# Minibinder mutations against a bacterial iron transport protein

A cysteine, the very last residue of the target chain, lies within this binding site among aromatic and small polar side chains. The target is a bacterial iron complex transport system substrate-binding protein, or possibly one domain of it, and the binder is a 76-residue minibinder. Every structure and every effect on binding described here is computed by a predictive model, not measured.

Target sequence: MKIEKYAFGRMTVSGSTFTSDVVIFPERIRSPWWREEGHLLQLKDIEDILEYRPEALVIGTGYYGQMRVDPEVIEKLRDLNIDYYIQDSRKGMDIYNSLDTERKVGAFHLTC

Starting binder: SKDEALIKEFKEILSKFKEAKVEDHKKNGANLDYVLNDLKAIFKIFVKPFKASPKTAKELKKYYLKYKKLLKKALQ

Predicted complex (target, then binder):
């Protein structure tokens, strides 16, 4: 998977354009990715990612970086020895595309 | 001016947001509460972290309320 384009509220991944938040797995894309609290990422929001057990997880926190990440999420990623990157979604796109591992997941908030 | 640039960016972002959420509704069905909360977050960011003057914040609020109404109608 490659992120080809990102604008406010819109992302193109491997030829497909998404207008809701996305979770990019190596072989599939989940969209819409709705969260119970739209600007707070909680453990319940990433259960499928944790079940997949990526080597690397990129968390895009929005165009202006306004989604917060619950400390419990960070603790869990550390406990599972997952390499993680938390950046605004523009920088997150660049990080995601630069990672060499095939077992990477990108979870992107596309608006704020 | 900074105020003019801030208002211009806000209008562009609201237009992009509305276009994306109308398209998303057609494909996935709307979650109106989720969309309206996201719209409110956009407004709050332009007022507080971006330090809109009180006069500019009033102008931003006018556009926020306009788009809130448009989205409620479009996503019903």
């Amino acid at each position: 998977m490659k992120i080809e384009k990102y604008a406010f509220g819109r992302m193109t991944v491997s030829g497909s354009t998404f207008t809701s938040d996305v979770v990019i797995f190596p072989e599939r894309i989940r969209s819409p990715w709705w969260r119970e609290e739209g600007h707070l990422l909680q453990l319940k929001d990433i259960e499928d990612i944790l079940e997949y057990r990526p080597e690397a997880l990129v968390i895009g926190t929005g165009y202006y970086g306004q989604m917060r990440v619950d400390p419990e999420v960070i603790e869990k990623l550390r406990d599972l020895n997952i390499d993680y990157y938390i950046q605004d979604s523009r920088k997150g796109m660049d990080i995601y595309n630069s990672l060499d591992t095939e077992r990477k997941v990108g979870a992107f908030h596309l608006t704020c | 001016s900074k105020d003019e640039a801030l208002i211009k960016e806000f209008k562009e972002i609201l237009s992009k947001f509305k276009e994306a959420k109308v398209e998303d509704h057609k494909k996935n069905g709307a979650n109106l509460d989720y969309v309206l909360n996201d719209l409110k977050a956009i407004f709050k960011i332009f007022v507080k972290p971006f330090k809109a003057s009180p006069k500019t914040a009033k102008e931003l609020k006018k556009y926020y309320l306009k788009y809130k109404k448009l989205l409620k109608k479009a996503l019903q």

The binder's helix 1 runs past target Tyr64, Phe8 and Thr19, while helix 2 meets target Trp34, Thr111, Cys112 and Tyr64. Each trial mutates the best design so far, called the parent, and is compared with it.

## Trial 1: p.Ala41Phe and p.Pro49His

With p.Ala41Phe and p.Pro49His in helix 2, predicted affinity rises sharply. Binder Ala41 hardly reaches target His39 and Cys112, whereas the phenyl ring rests against both and against Gln66. Binder His49 also meets target Gln66, where proline made no lasting contact.

Filling empty space and removing a proline from a helix could each help, and the trial cannot separate them. Both mutations carry forward.

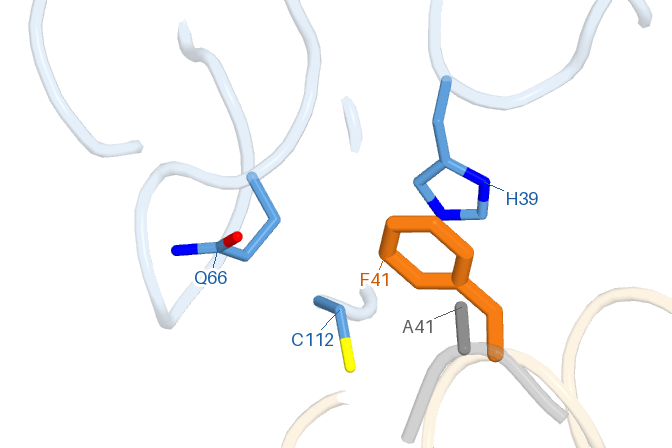
Binder p.Ala41Phe, with the old side chain gray, the new one orange, and target His39, Gln66 and Cys112 blue. The close-ups each come from a single predicted structure, whose polar contacts are dashed; the text counts only contacts that most of the models share.

## Trial 2: p.Asp38Glu and p.Phe41Tyr

Combining p.Asp38Glu and p.Phe41Tyr is predicted to weaken binding. In helix 2, the longer acid still hydrogen-bonds to target Thr111, and tyrosine keeps the ring's packing against target His39, Gln66 and Cys112. These unchanged contacts do not explain the loss. The parent stays.

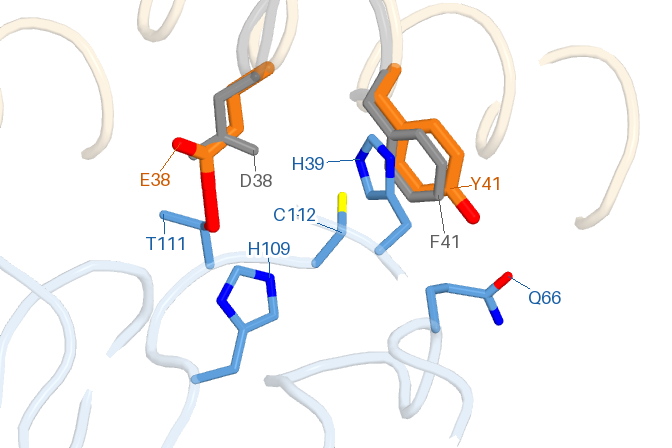
Binder p.Phe41Tyr and p.Asp38Glu beside target His39, Gln66, His109, Thr111 and Cys112.

## Trial 3: p.Lys21Arg and p.Ile45Glu

After p.Lys21Arg and p.Ile45Glu, predicted affinity falls steeply. In the parent, binder Lys21 hydrogen-bonds to the backbone of target Thr19, and binder Ile45 lies against target Gln66 and Cys112. The variant cannot be placed reliably, so its contacts are unknown. Putting a charge at a hydrophobic contact may be costly, but neither mutation is tested alone. Both are dropped.

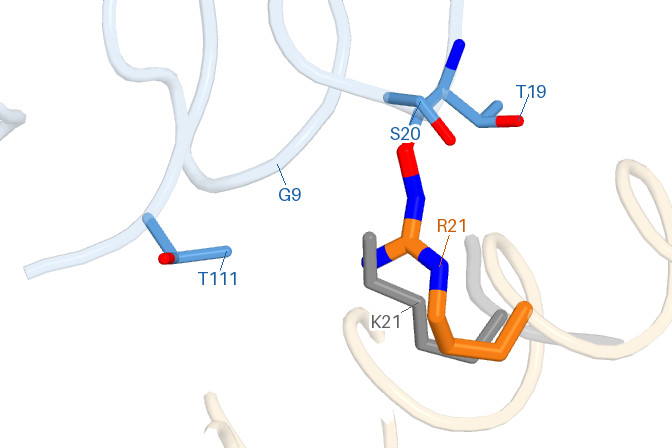
Binder p.Lys21Arg with target Gly9, Thr19, Ser20 and Thr111.

## Trial 4: p.Ile13Asn and p.Lys48Asp

The modelled interaction gets stronger with p.Ile13Asn and p.Lys48Asp. Binder Ile13 in helix 1 touches target Phe8 and Tyr64; asparagine keeps the first contact and hydrogen-bonds to the tyrosine, a natural partner for an amide. Binder position 48 has no persistent contact before or after.

Elsewhere, hydrogen bonds form between the binder's Ala20 backbone and target Thr19, and between binder Asp38 and target His39, while binder Phe17 leaves target Phe8. The added polar contacts may explain the gain. This variant becomes the parent.

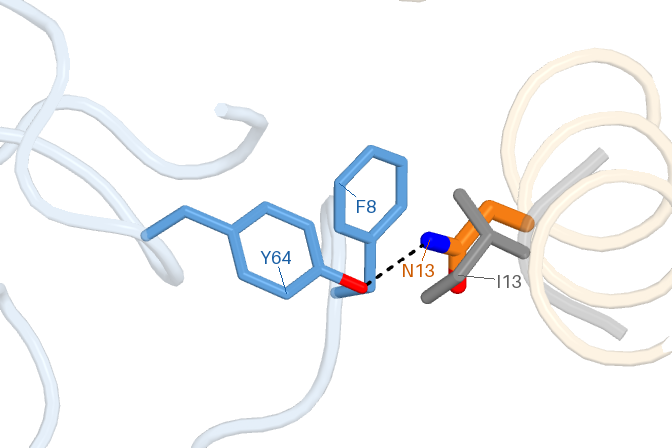
Binder p.Ile13Asn next to target Phe8 and Tyr64.

## Trial 5: p.Asp38Leu and p.Ile45Val

Predicted affinity decreases with p.Asp38Leu and p.Ile45Val. Binder Asp38 hydrogen-bonds to target His39 and Thr111, but leucine has no polar group and only grazes this patch. Binder Val45 retains isoleucine's contacts with target Gln66 and Cys112, making the lost hydrogen bonds the likelier cause. The parent is unchanged.

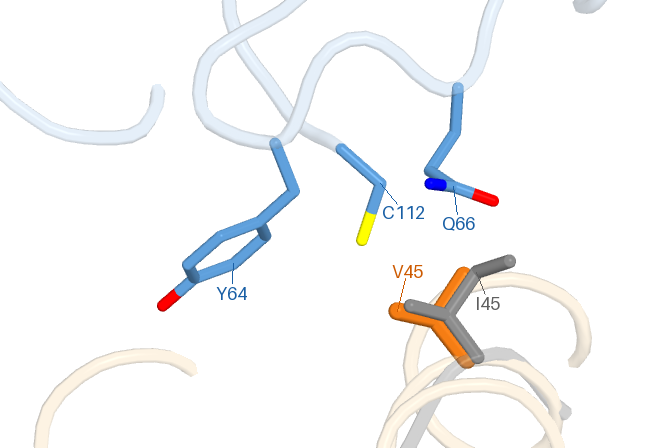
Binder p.Ile45Val near target Tyr64, Gln66 and Cys112.

## Trial 6: p.Lys21Leu and p.Asp24Thr

The helix 1 pair p.Lys21Leu and p.Asp24Thr is predicted to weaken binding. Binder Leu21 gives up lysine's hydrogen bond to the target Thr19 backbone. Binder Thr24 keeps aspartate's bonds to target Thr19 and Ser20 and also bonds to that backbone, apparently without making up the difference. Neither mutation is kept.

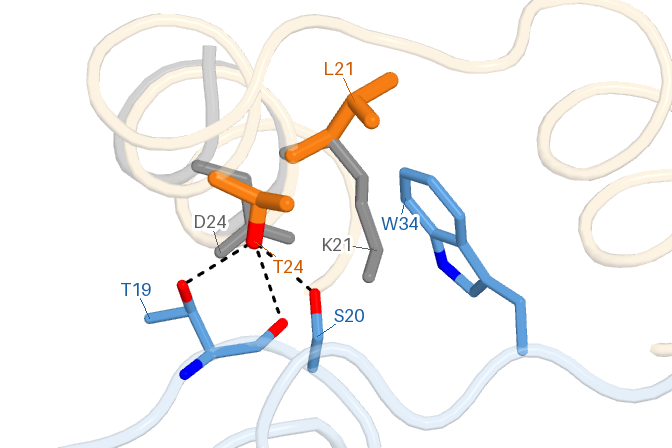
Binder p.Asp24Thr and p.Lys21Leu with target Thr19, Ser20 and Trp34.

## Trial 7: p.Lys21Ser and p.Phe41Tyr

With p.Lys21Ser and p.Phe41Tyr, the modelled interaction gets much weaker. Binder Ser21 loses the bond to the target Thr19 backbone, probably for lack of reach. Binder Tyr41 preserves the ring's packing and adds a hydrogen bond to the target Gln66 backbone, so a new bond does not guarantee a net gain. The parent stands.

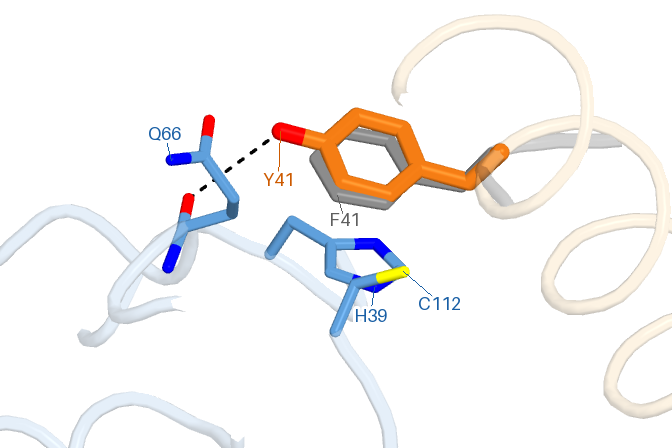
Binder p.Phe41Tyr against target His39, Gln66 and Cys112.

## Trial 8: p.Asp24Ser and p.Ile45Val

Predicted affinity increases with p.Asp24Ser and p.Ile45Val. Binder Ser24 keeps aspartate's hydrogen bonds to target Thr19 and Ser20, and adds others involving its own backbone and that of Thr19. A small hydroxyl side chain may let helix 1 settle closer to this loop. Binder Val45 touches the same target residues as isoleucine, and its share of the gain is unknown. Both mutations enter the parent.

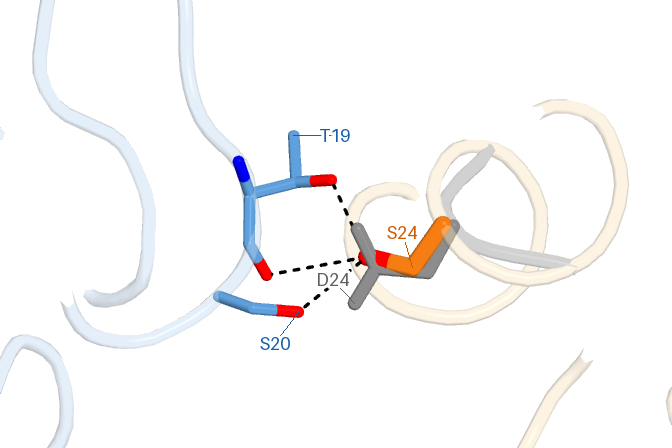
Binder p.Asp24Ser beside target Thr19 and Ser20.

## Trial 9: p.Phe17Ile and p.Tyr34Leu

Together, p.Phe17Ile and p.Tyr34Leu are predicted to weaken binding greatly. Binder Tyr34, early in helix 2, lies against target Trp34 and Gly38 and hydrogen-bonds to the target Arg35 backbone; leucine keeps only the tryptophan contact. Binder residue 17 trades target Thr111 for Phe8.

Binder Glu23 also loses its salt bridge to target Arg10, and binder Ala20 its bond to target Thr19, suggesting a disturbance that spreads along helix 1. The pair is discarded.

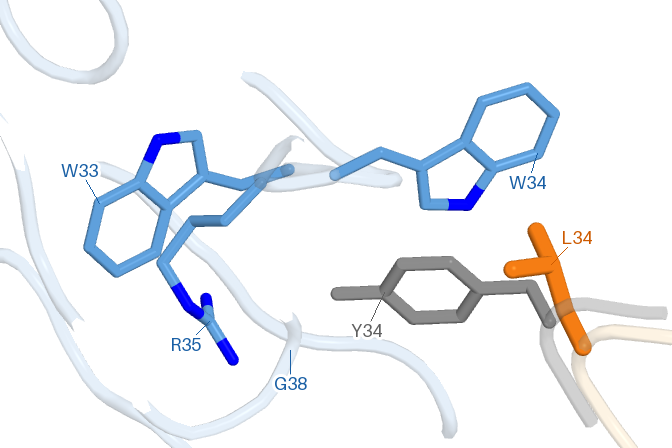
Binder p.Tyr34Leu with target Trp33, Trp34, Arg35 and Gly38.

## Trial 10: p.Lys16Tyr and p.Phe46Val

Predicted affinity falls sharply with p.Lys16Tyr and p.Phe46Val. Binder Tyr16 rests on target Ala7, where lysine only brushed Phe8, and binder Val46 still meets target Tyr64. The binder shifts, however: its Glu9 leaves target Tyr64 for a salt bridge with Arg90, and its Phe17 comes off target Thr111. The Phe46 ring may help hold the original position. The parent is retained.

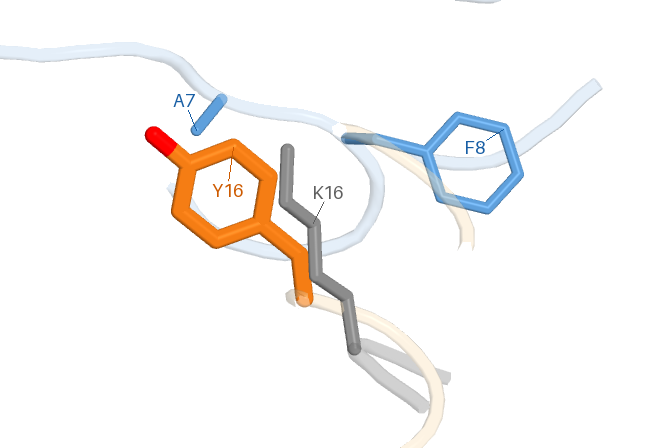
Binder p.Lys16Tyr near target Ala7 and Phe8.

## Trial 11: p.Glu23Gln and p.Tyr34Val

When p.Glu23Gln accompanies p.Tyr34Val, the modelled interaction gets weaker. The binder's neutral Gln23 turns the salt bridge with target Arg10 into a hydrogen bond. Binder Val34 touches target Trp34 but misses Gly38 and the Arg35 backbone. Either the lost charge or the lost reach could matter, and neither mutation carries forward.

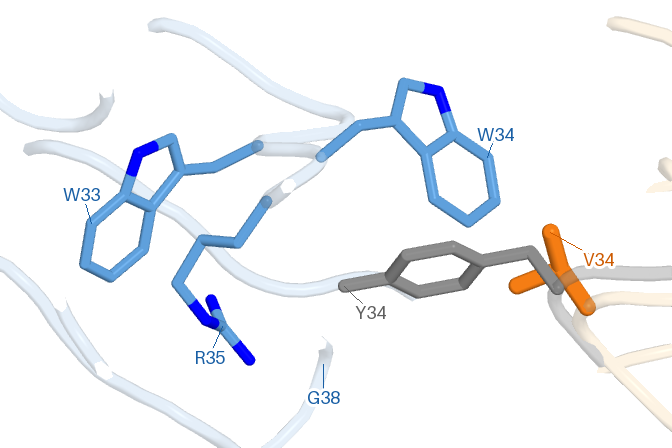
Binder p.Tyr34Val beside target Trp33, Trp34, Arg35 and Gly38.

## Trial 12: p.Lys21Gln and p.Phe41Leu

With p.Lys21Gln and p.Phe41Leu, predicted affinity decreases. Binder Leu41 keeps target His39 but loses Gln66 and Cys112, seemingly covering less surface than a flat ring. Binder Gln21 lacks lysine's bond to the target Thr19 backbone, and binder Ser24 also loses bonds to that threonine. The parent stays.

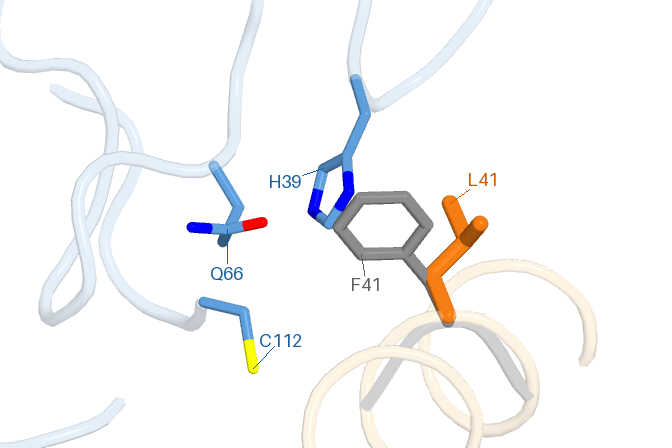
Binder p.Phe41Leu with target His39, Gln66 and Cys112.

## Trial 13: p.Glu9Lys and p.Tyr34Glu

The mutations p.Glu9Lys and p.Tyr34Glu are predicted to weaken binding. Binder Lys9 still lies against target Tyr64, but without the hydrogen bond that glutamate can accept. Binder Glu34 retains only target Trp34 among tyrosine's partners. Both losses may contribute, and the pair is set aside.

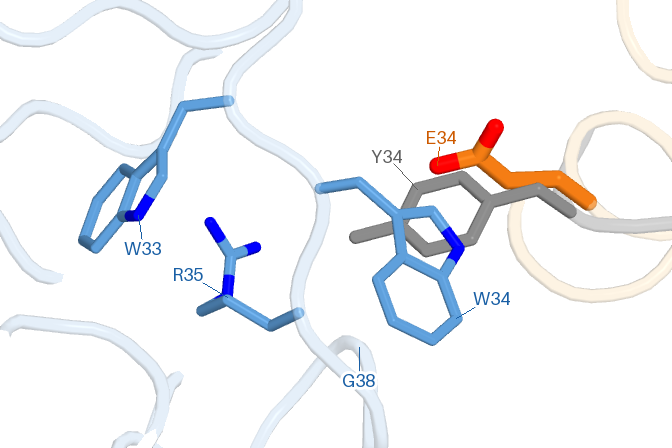
Binder p.Tyr34Glu near target Trp33, Trp34, Arg35 and Gly38.

## Trial 14: p.Glu9Leu and p.Phe46Leu

A large fall in predicted affinity follows p.Glu9Leu and p.Phe46Leu. In the parent, both positions engage target Tyr64, binder Glu9 by hydrogen bonding and packing, and binder Phe46 by packing alone. The variant has no trustworthy bound arrangement, so it is only an inference that disturbing both undermines this end of the interface. The parent remains.

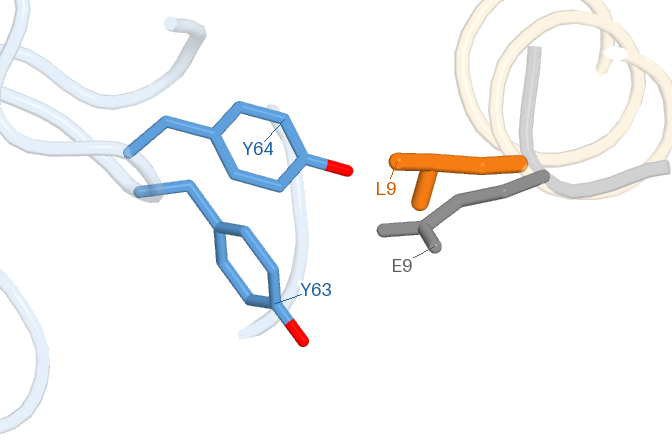
Binder p.Glu9Leu, with the variant overlaid on the parent's pose, beside target Tyr63 and Tyr64.

## Trial 15: p.Asn13Val and p.Asp38Thr

The modelled interaction gets weaker with p.Asn13Val and p.Asp38Thr. Binder Val13 stays against target Phe8, but its side chain cannot hydrogen-bond to Tyr64. Binder Thr38 touches target Thr111 without aspartate's bonds to it and to His39. Packing alone seems a poor substitute for these polar contacts, and both mutations are dropped.

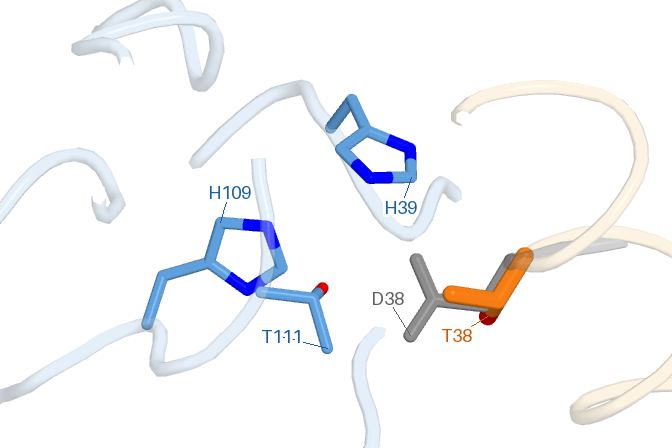
Binder p.Asp38Thr with target His39, His109 and Thr111.

## Trial 16: p.Asp3Glu and p.Lys16Leu

Predicted affinity is essentially unchanged by p.Asp3Glu and p.Lys16Leu. Neither acid at binder position 3 holds a target contact, and leucine at 16, like lysine, merely skims target Phe8. These helix 1 positions probably tolerate the changes because they are peripheral. The parent is kept.

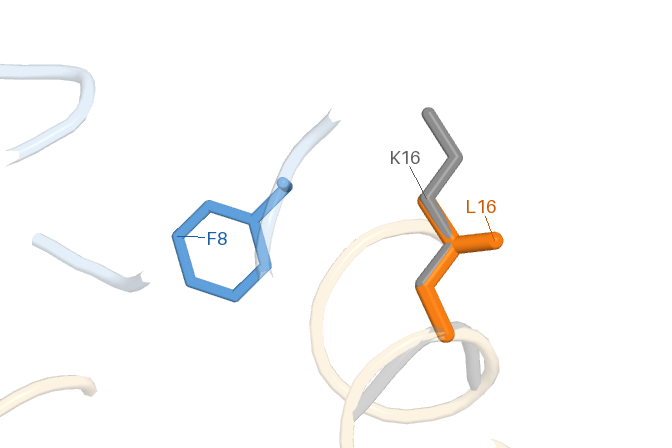
Binder p.Lys16Leu next to target Phe8.

## Trial 17: p.Phe17Ala and p.Tyr34Lys

After p.Phe17Ala and p.Tyr34Lys, predicted affinity falls. Binder Ala17 no longer reaches target Thr111. Binder Lys34 lies along target Trp34 and bonds to the Arg35 and Glu36 backbones, but loses Gly38. Binder Lys21 and Ser24 also release the target Thr19 backbone. The added hydrogen bonding apparently cannot offset removing both rings, and the parent stands.

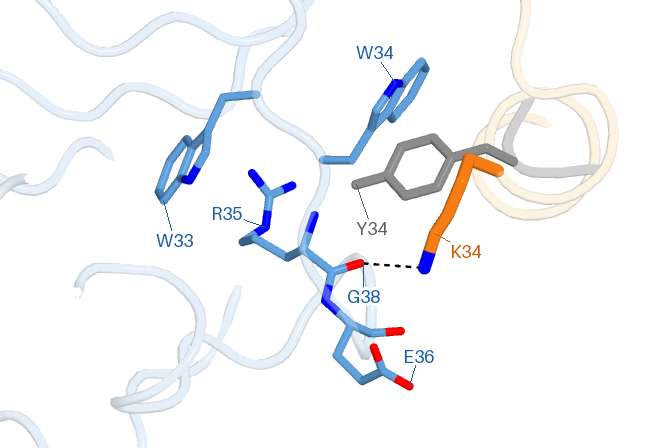
Binder p.Tyr34Lys with target Trp33, Trp34, Arg35, Glu36 and Gly38.

## Trial 18: p.Asn13Val and p.Tyr34Trp

Pairing p.Asn13Val with p.Tyr34Trp is predicted to weaken binding. Binder Val13 contacts target Phe8 and Tyr64 without asparagine's hydrogen bond. The binder's new tryptophan loses tyrosine's contacts and only grazes target Arg35, suggesting that a larger ring fits this loop poorly. Neither mutation is adopted.

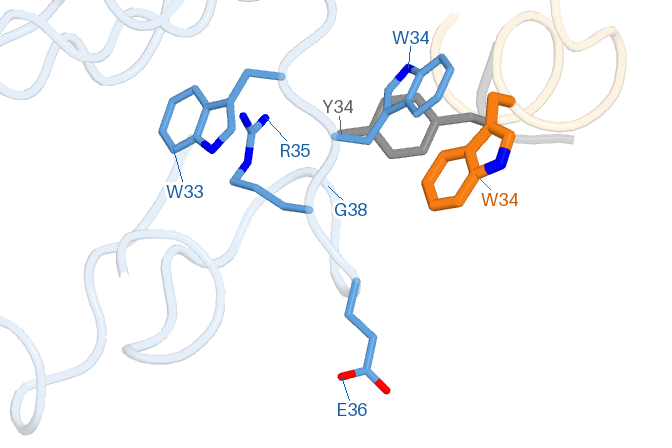
Binder p.Tyr34Trp beside target Trp33, Trp34, Arg35, Glu36 and Gly38.

## Trial 19: p.Glu23Asp and p.Tyr34Ser

With p.Glu23Asp and p.Tyr34Ser, the modelled interaction gets far weaker. Binder Asp23 keeps the salt bridge to target Arg10 but no longer rests on Thr19. Binder Ser34 makes no lasting contact, presumably because its hydroxyl cannot reach as far as tyrosine's. Binder Asn31 also leaves target Trp34, and binder Ser24 loses bonds to target Ser20 and the Thr19 backbone. The parent is unchanged.

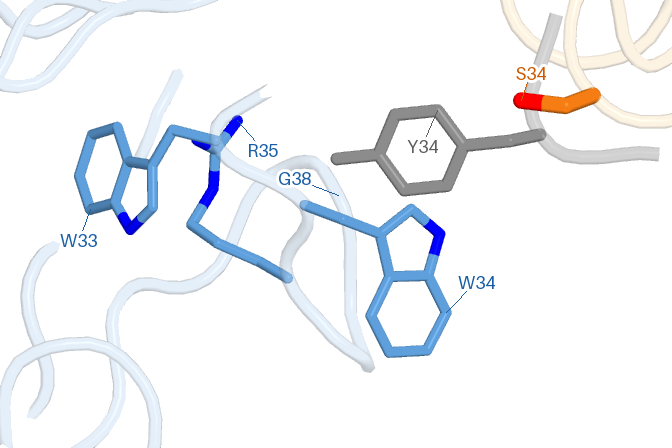
Binder p.Tyr34Ser near target Trp33, Trp34, Arg35 and Gly38.

## The final design

The best design comes from trial 8 and carries p.Ile13Asn, p.Asp24Ser, p.Ala41Phe, p.Ile45Val, p.Lys48Asp and p.Pro49His. Its predicted affinity is far above that of the starting binder, and its interface is modelled with confidence.

Final binder: SKDEALIKEFKENLSKFKEAKVESHKKNGANLDYVLNDLKFIFKVFVDHFKASPKTAKELKKYYLKYKKLLKKALQ

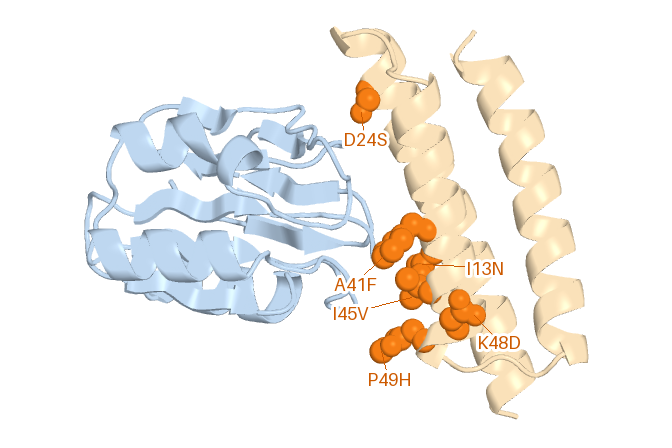
The final complex, with the target pale blue, the binder pale orange and side chains that differ from the start as orange spheres.

## What this target wants from a binder

Because mutations come in pairs, preferences at single positions are inferences. Around target Cys112 and Gln66, the predictions favor a phenyl ring at binder position 41, branched hydrophobic residues at 42 and 45, and histidine at 49. At target Phe8 and Tyr64, they favor a mix of hydrogen bonding from binder Glu9 and Asn13 and aromatic packing from binder Phe46 and Phe50.

The target's Thr19 loop suits small residues at binder positions 20 and 24, with serine at 24, supported by binder Lys21 and by binder Glu23 pairing with target Arg10. Target His39 and Thr111 suit aspartate at binder position 38, with binder Phe17 also against the threonine. At the target's Trp34 loop, the predictions favor binder Tyr34, which combines broad packing with a bond to the backbone.

The predictions argue against replacing binder Tyr34, Lys21, Asp38 or Phe41, since every variant that does so fares worse. They also disfavor shrinking binder Phe17 or Phe46, trading hydrogen bonds for hydrophobic contact alone and, less certainly, placing a charge at binder position 45.